Redesigning a minibinder against a barnase inhibitor

The binder covered two adjoining surfaces of a barnase inhibitor from Betaproteobacteria: the edge of a strand near the C-terminus, and a largely hydrophobic helix face beside it.

Target sequence: MKTVTLDGAAVKDEPSFHAECQRVFGFPTFYGGNMSAWVDCMGYLDEPDAGMSAVSVQLGEILVLEVKSADAFKSAAPSLWLAFLECVAFVNWRRVEAGARPILAVSAYA

Starting binder, 70 residues: GSSSRPVYLIIILKGDILTVDIYTLENGELVYEETVEYDIEESEEEEIEVPGFTFSKKNLKKLAAKFNRR

This is the structural model for those sequences.
């Protein structure tokens, strides 16, 4: 099991959310900083040679995405918090539709 | 509010069905607890709540329409 932790207190808006994700995952410098780019990067978590994330999982392994200080994130950017969770669901759906297993689990704590 | 025991969610949105698989962590391994399914078109609730998480029906419908290409 591989775990990545986002600092929810660092998230105030879309730019800071994407900066925090880029910091934690090691997204490339050309990372577009939007949810479509985020979803694309998640699709390469089990393909480390693609260079889309410094964090990787083995085939069939789940990446656990933990959010600490989640109440701060929810308070500062409630719509973004919901969009984040919904894009997680979309990433898993794309994998299942392609005949693969889900790849992301989320856990949040204050 | 937050539980002292963390839960781990695998969340899948397929068409109008939101599926949430709920796990706890024991000895470094995820242990399955339950699955909850919501039909986001049939539910009367404005928000869908699972342990530690809330989803907006309106945003889920918008996402489903955008990405599922129905």
């Amino acid at each position: 099991m591989k775990t990545v932790t986002l600092d929810g207190a660092a998230v105030k808006d879309e730019p800071s959310f994407h900066a925090e994700c880029q910091r934690v995952f090691g997204f490339p410098t050309f990372y577009g900083g939007n949810m479509s780019a985020w979803v694309d990067c998640m699709g390469y978590l089990d393909e480390p040679d693609a260079g889309m994330s410094a964090v990787s999982v083995q085939l069939g392994e789940i990446l656990v995405l933990e959010v600490k200080s989640a109440d701060a994130f929810k308070s500062a950017a409630p719509s973004l918090w919901l969009a984040f969770l919904e894009c997680v669901a979309f990433v898993n759906w794309r994998r299942v539709e392609a005949g693969a297993r889900p790849i992301l689990a989320v856990s949040a704590y204050a | 509010g937050s539980s002292s025991r963390p839960v781990y969610l695998i969340i899948i949105l397929k068409g109008d069905i939101l599926t949430v698989d709920i796990y706890t962590l024991e000895n470094g391994e995820l242990v399955y607890e339950e699955t909850v399914e919501y039909d986001i078109e049939e539910s009367e609730e404005e928000e869908i709540e699972v342990p530690g998480f809330t989803f907006s029906k309106k945003n889920l419908k918008k996402l489903a329409a955008k990405f599922n290409r129905r």

The binder's first strand lay along target V106 and S107. Binder F53 and F55 met target L85, while the binder's helix reached target E86 and F90. All structures and verdicts on binding here were computed, not measured. Each candidate carried mutations in the binder and was compared with the reference, the best design up to that point.

1. Y8H/L9R scored below the starting design, and the complex could not be modelled reliably. Binder Y8 had rested against target V64 and S107, and L9 had shared a backbone hydrogen bond with target V106. More polar side chains may have unsettled this strand pairing, though neither mutation was tested alone.

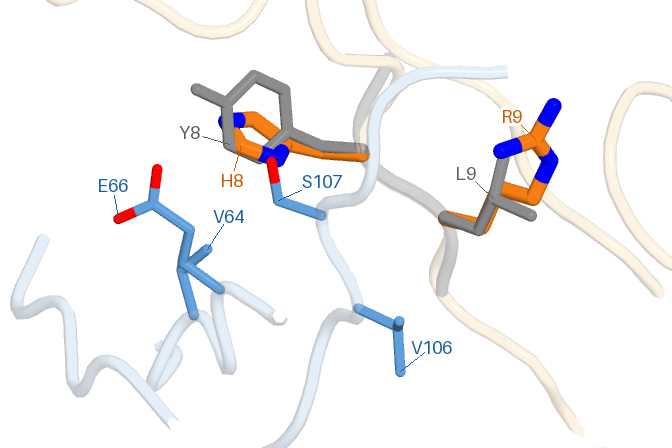
Y8H/L9R near target V64, E66, V106 and S107, with old side chains in gray, new ones in orange and target residues in blue. In every panel, a dashed line is a polar contact in that particular model; the description keeps to bonds found in a majority of the models.

2. I11Y/F67I came out ahead in the prediction and became the reference. The binder shifted, and Y11 lay against target N92 and P102, where isoleucine had met A89 and V106. I67 kept phenylalanine's contact with target F90 and added W93 and R94. Broader coverage of the target helix may have helped, but the credit belongs to the pair.

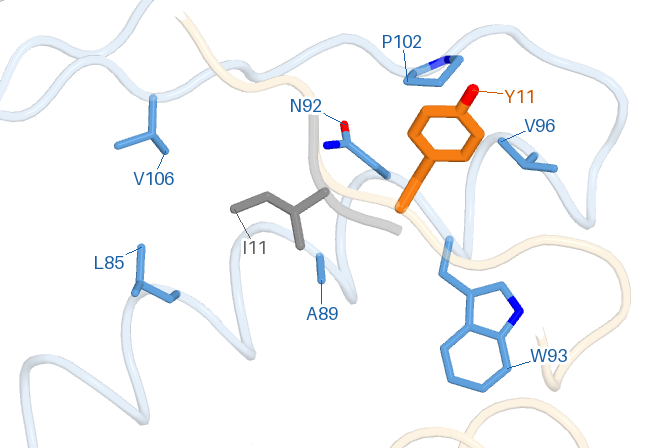
I11Y among target L85, A89, N92, P102 and V106.

3. G52N was disfavored by the calculation. The loop glycine had made no lasting contact, and asparagine only grazed target A108. The binder moved, gaining Y8 contacts with target V64, E66 and S107 but losing those of R5, P6 and V7. The loop may have needed glycine's backbone freedom.

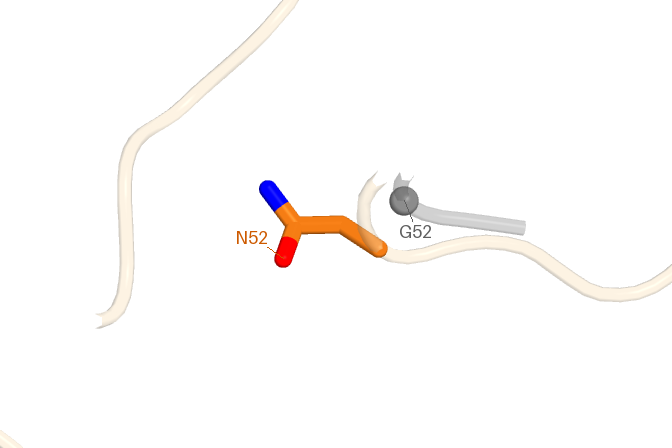
G52N, with the old binder laid onto the new pose and no target residue near enough to draw.

4. With L63I, predicted affinity fell sharply. Leucine had spanned target E86 and F90, whereas isoleucine reached only E86, and binder Y11 also lost target N92. Isoleucine branches closer to the backbone, which probably suited this helix position and the reach toward F90 less well.

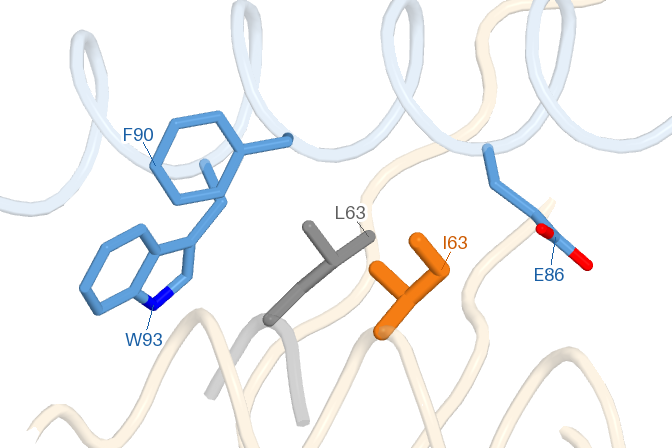
L63I beside target E86, F90 and W93.

5. K14G scored about level with the reference and was not kept. Lysine had formed a salt bridge with target E97 in the starting design, but by now only brushed it. Glycine made no lasting contact, suggesting that this charge pair had been contributing little.

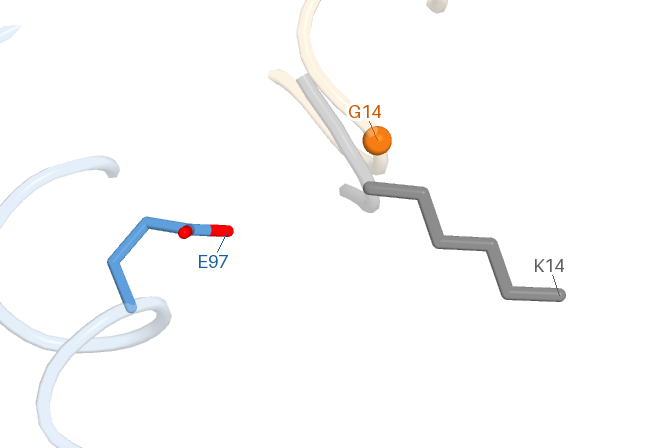
K14G near target E97.

6. I67Y came out far behind, with no dependable model of the complex. Isoleucine had fitted against target F90, W93 and R94. Phenylalanine had been accommodated here at the start, so a ring alone is an incomplete explanation. The added hydroxyl, or a ring in the shifted pose, may have fitted poorly.

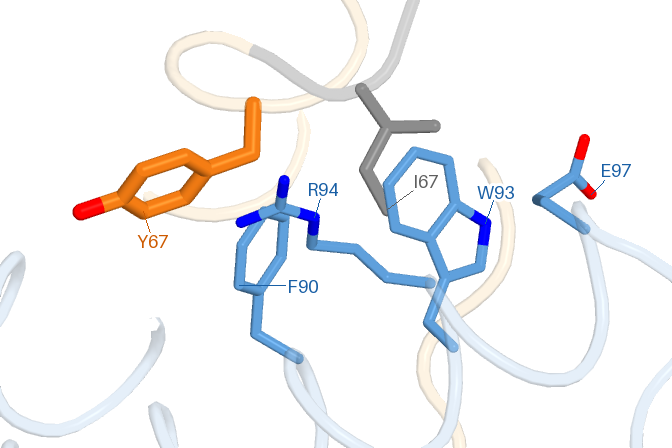
I67Y beside target F90, W93, R94 and E97.

7. The calculation disfavored P6Y/L63K. Y6 exchanged proline's backbone hydrogen bond to target S107 for contact with A108 and Y109, and the shifted strand paired with target A108 and A110 while losing its bond to V106. Like isoleucine before it, K63 kept target E86 but lost F90. That loss may have mattered, although the mutations were not separated.

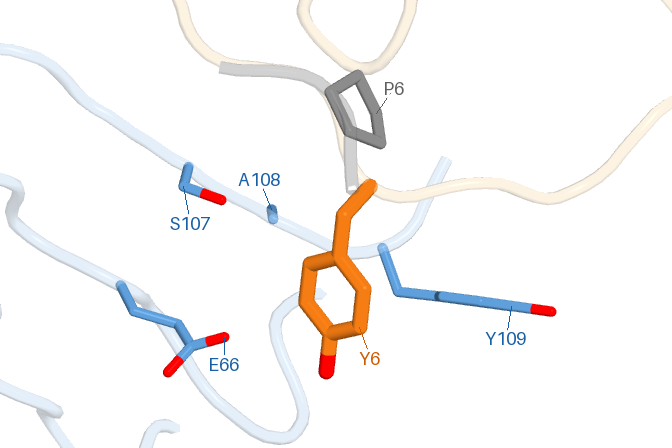
P6Y near target E66, S107, A108 and Y109, with the old binder laid onto the new pose.

8. L30Y/F53A scored far below the reference and left the binder's placement uncertain. L30 had touched target M1 and V64, while F53 had covered target W81, L85 and V106. Stripping the ring from that hydrophobic patch is a plausible cause, but the bulkier Y30 could also have contributed.

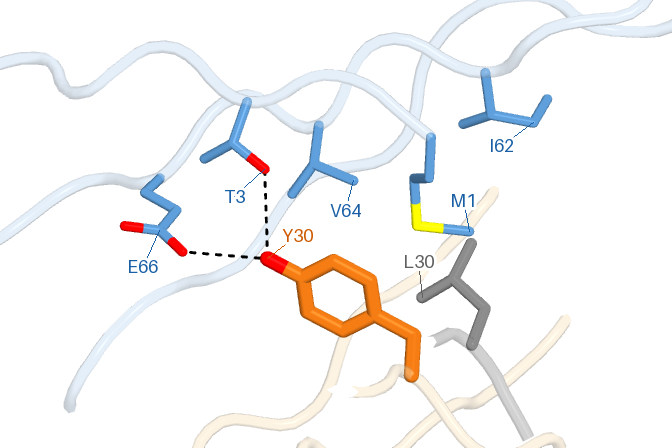
L30Y near target M1, I62 and V64.

9. Predicted affinity fell with G15Y. The loop glycine had skimmed target W93 and E97, yet tyrosine found no stable partner. The binder shifted, trading contacts at R5, P6 and V7 for others at V7 and Y8. As at position 52, losing a flexible glycine may have strained a loop.

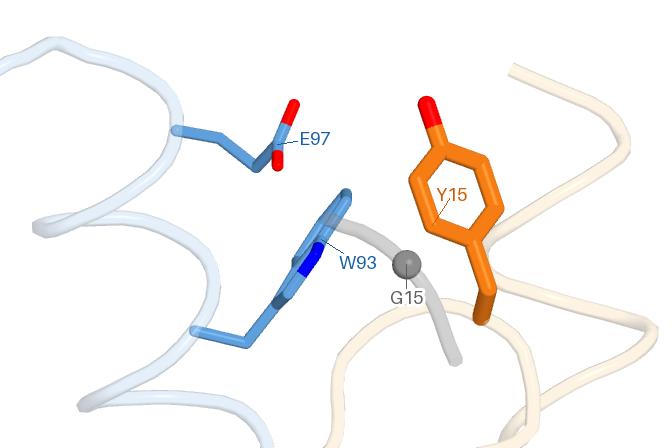
G15Y near target W93 and E97.

10. V7I/I67V came out behind. In a shifted pose, I7 left target V64 to touch and hydrogen-bond with A108, while binder Y8 lost its backbone bond to target V106. The smaller V67 held target F90 and W93 but not R94. Either change could account for the decline.

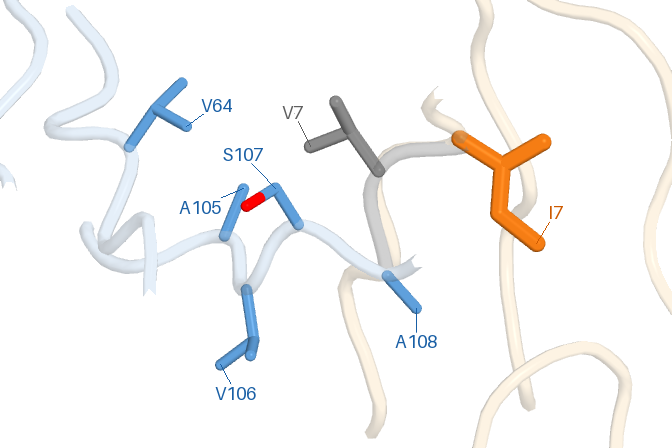
V7I near target V64, V106, S107 and A108.

11. L9W was strongly disfavored, and no trustworthy binding arrangement emerged. Leucine had sat against target P102 and A105 in the middle of the paired strand. Tryptophan was probably too bulky there, and the earlier candidate with a long arginine at this position had also lacked a reliable model.

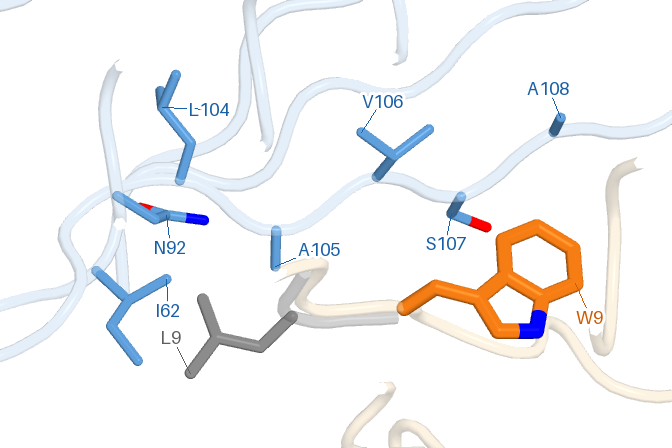
L9W beside target L104, A105, V106 and S107.

12. E29R scored below the reference. Glutamate had only a glancing contact with target M1, arginine had no lasting one, and binder L9 lost target P102. These small differences do not clearly explain the cost of reversing the charge.

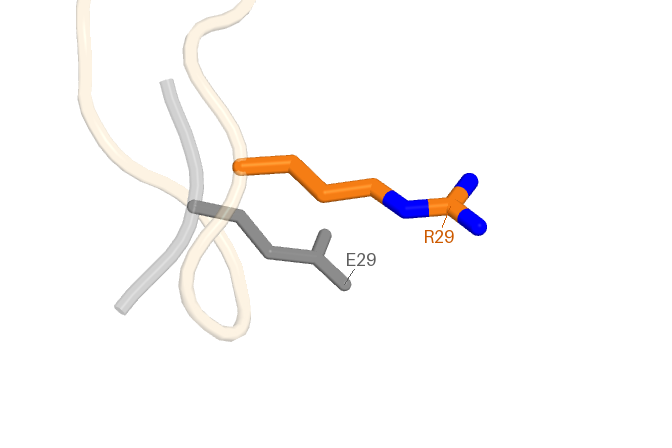
E29R, with no target residue near enough to draw.

13. With I12V, predicted affinity rose, and this candidate became the reference. Isoleucine had touched target W93, whereas the smaller valine also met V96 and P102, perhaps because it let the strand settle closer. In the shifted pose, binder Y8 gained target V64 and E66, but similar shifts had accompanied G52N and G15Y, so the local fit seems the likelier explanation.

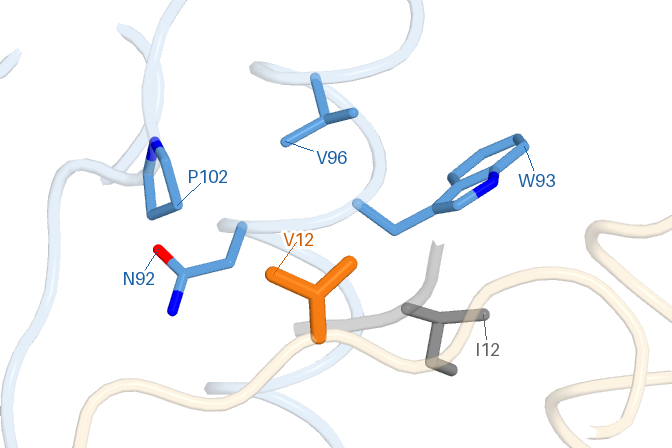
I12V against target W93, V96 and P102.

14. V12A/I67P fell far behind in the prediction, and the complex could not be placed with confidence. V12 had contacted target W93, V96 and P102, and I67 had contacted target F90 and W93. Alanine offers less hydrophobic surface and proline tends to break helices, so both sets of contacts around W93 may have suffered.

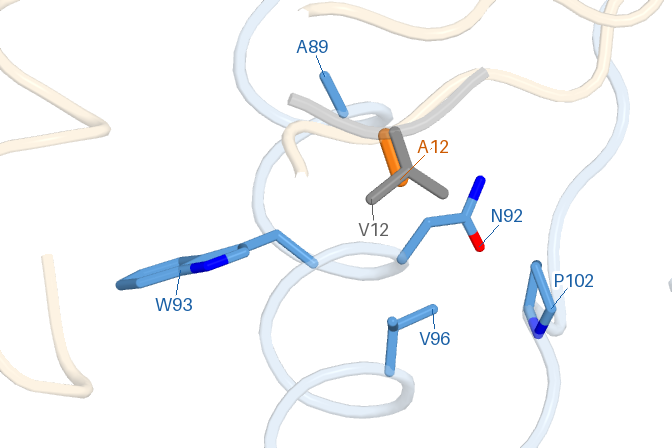
V12A near target W93, V96 and P102.

15. L60M/I67G scored far below the reference. M60 made fuller contact with target E86 than leucine had, but G67 lost target F90 and only grazed W93. Removing a hydrophobic side chain from this aromatic pair was the likelier cause, though it was not isolated.

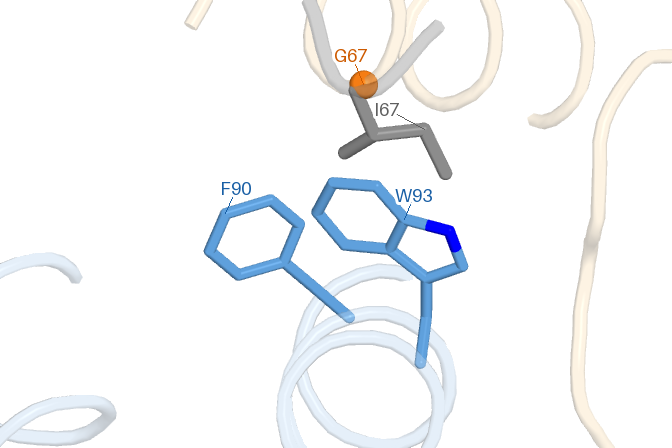
I67G beside target F90 and W93.

16. P6Q/S43M was favored by the calculation and became the reference. Proline had only skimmed target S107, while glutamine, whose amide can donate and accept hydrogen bonds, bonded to target E66 and S107 and lay against Y109. Binder R5 and V7 added backbone bonds to target A110 and A108, although Y8 lost its bond to E66. Position 43 made no lasting contact before or after, which points to Q6 without proving it responsible.

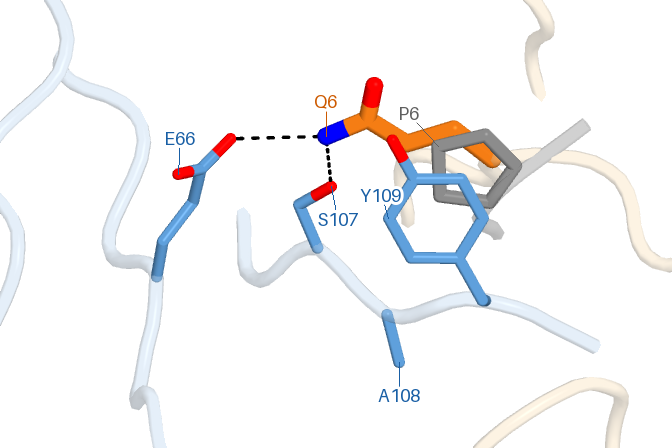
P6Q among target E66, S107, A108 and Y109.

17. G52N, tried on this newer reference, lowered predicted affinity steeply. Glycine had lightly touched target A108, Y109 and A110. Asparagine met A108 and made hydrogen bonds with target K74 and Y109, but binder Q6 lost its bond to target E66. The added contacts do not explain the result, which again hints that the loop preferred glycine.

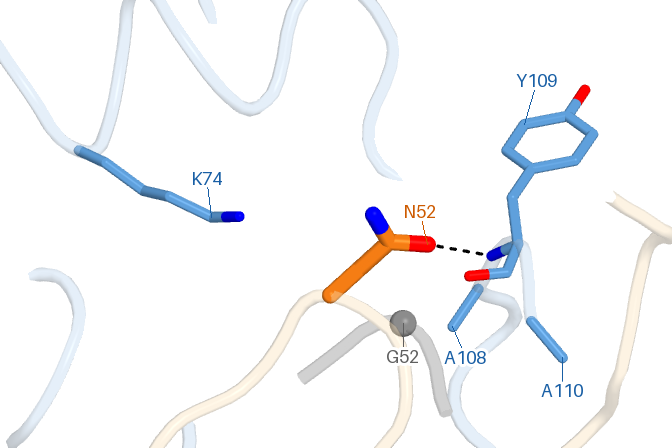
G52N near target K74, A108, Y109 and A110.

18. N59F came out behind the reference. Asparagine had hydrogen-bonded to target E86, while phenylalanine touched L82, L85 and E86 without that bond. Binder Y11, V12 and L63 lost target L85, W93 and F90, respectively. The ring apparently cost a polar partner and disturbed packing elsewhere.

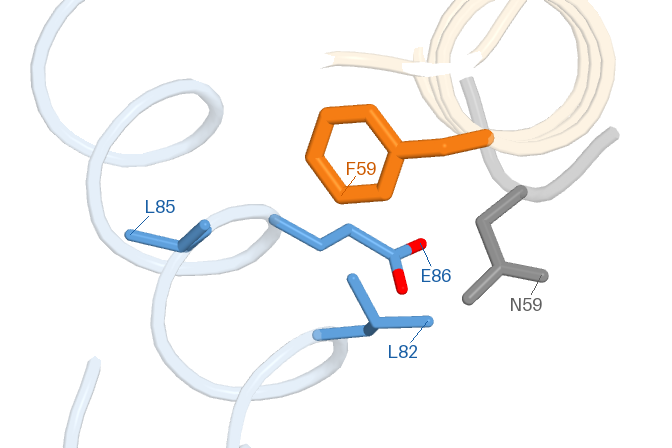
N59F beside target L82, L85 and E86.

19. D16N/P51E left predicted affinity essentially unchanged and was not kept. Position 16 had no lasting target contact in either form, and E51 lost proline's slight touch on target A110. Binder R5 and V7 lost their backbone bonds to target A110 and A108 while T54 gained target L82, suggesting that pairing at the strand's tip was not essential.

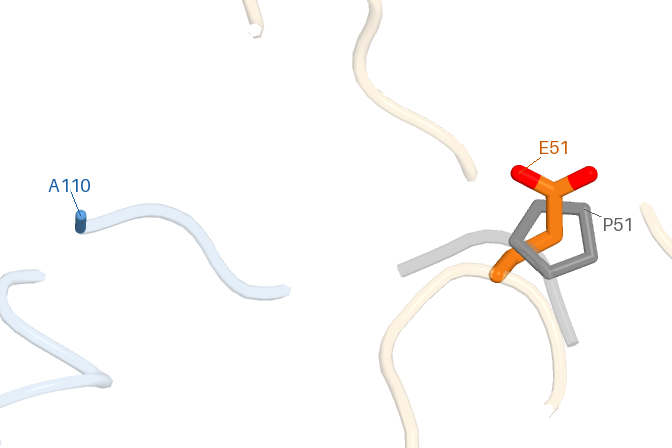
P51E near target A110.

The best design overall was candidate 16, carrying P6Q/I11Y/V12 in its first strand, S43M in a loop and F67I in its helix, with V12 coming from I12V. It scored far above the start, and its interface was predicted with confidence.

Final binder: GSSSRQVYLIYVLKGDILTVDIYTLENGELVYEETVEYDIEEMEEEEIEVPGFTFSKKNLKKLAAKINRR

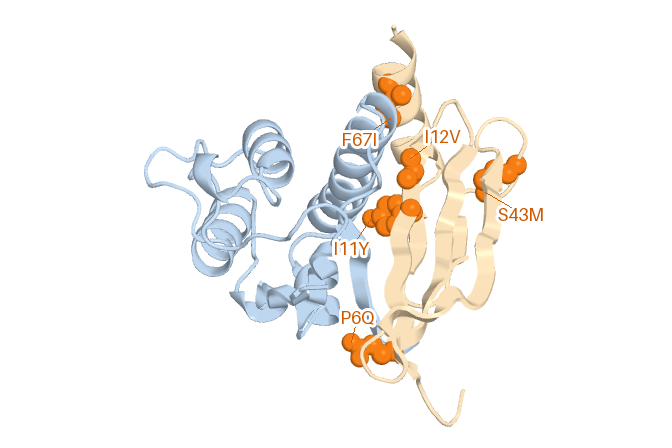
The whole final complex, with the target in pale blue, the binder in pale orange and side chains that differ from the start as orange spheres.

Against this target, the predictions favored a binder strand paired along target V106 to A108. Binder Q6 supplied a polar side chain for target E66 and S107, Y8 covered target V64, and position 9 did best as leucine. Y11 ended up against target L85, V88, A89 and V106, hydrogen-bonding to the backbone of L85. A compact valine at binder position 12 suited target W93 and V96, and the ring of binder F53 covered target W81, L85 and V106.

On the binder's helix, the calculation preferred a small hydrogen-bonding N59 facing target E86, leucine at 63 reaching target F90, and isoleucine at 67 against target F90 and W93. It argued against tryptophan at binder position 9, phenylalanine at 59, isoleucine at 63, tyrosine at 67 and arginine at 29, and against replacing the loop glycines at 15 and 52. Candidates that shrank F53 or I67 also lost ground, though always alongside another mutation. Overall, the predictions favored closely fitting hydrophobic side chains at the center and hydrogen-bonding partners for the target's glutamates E66 and E86.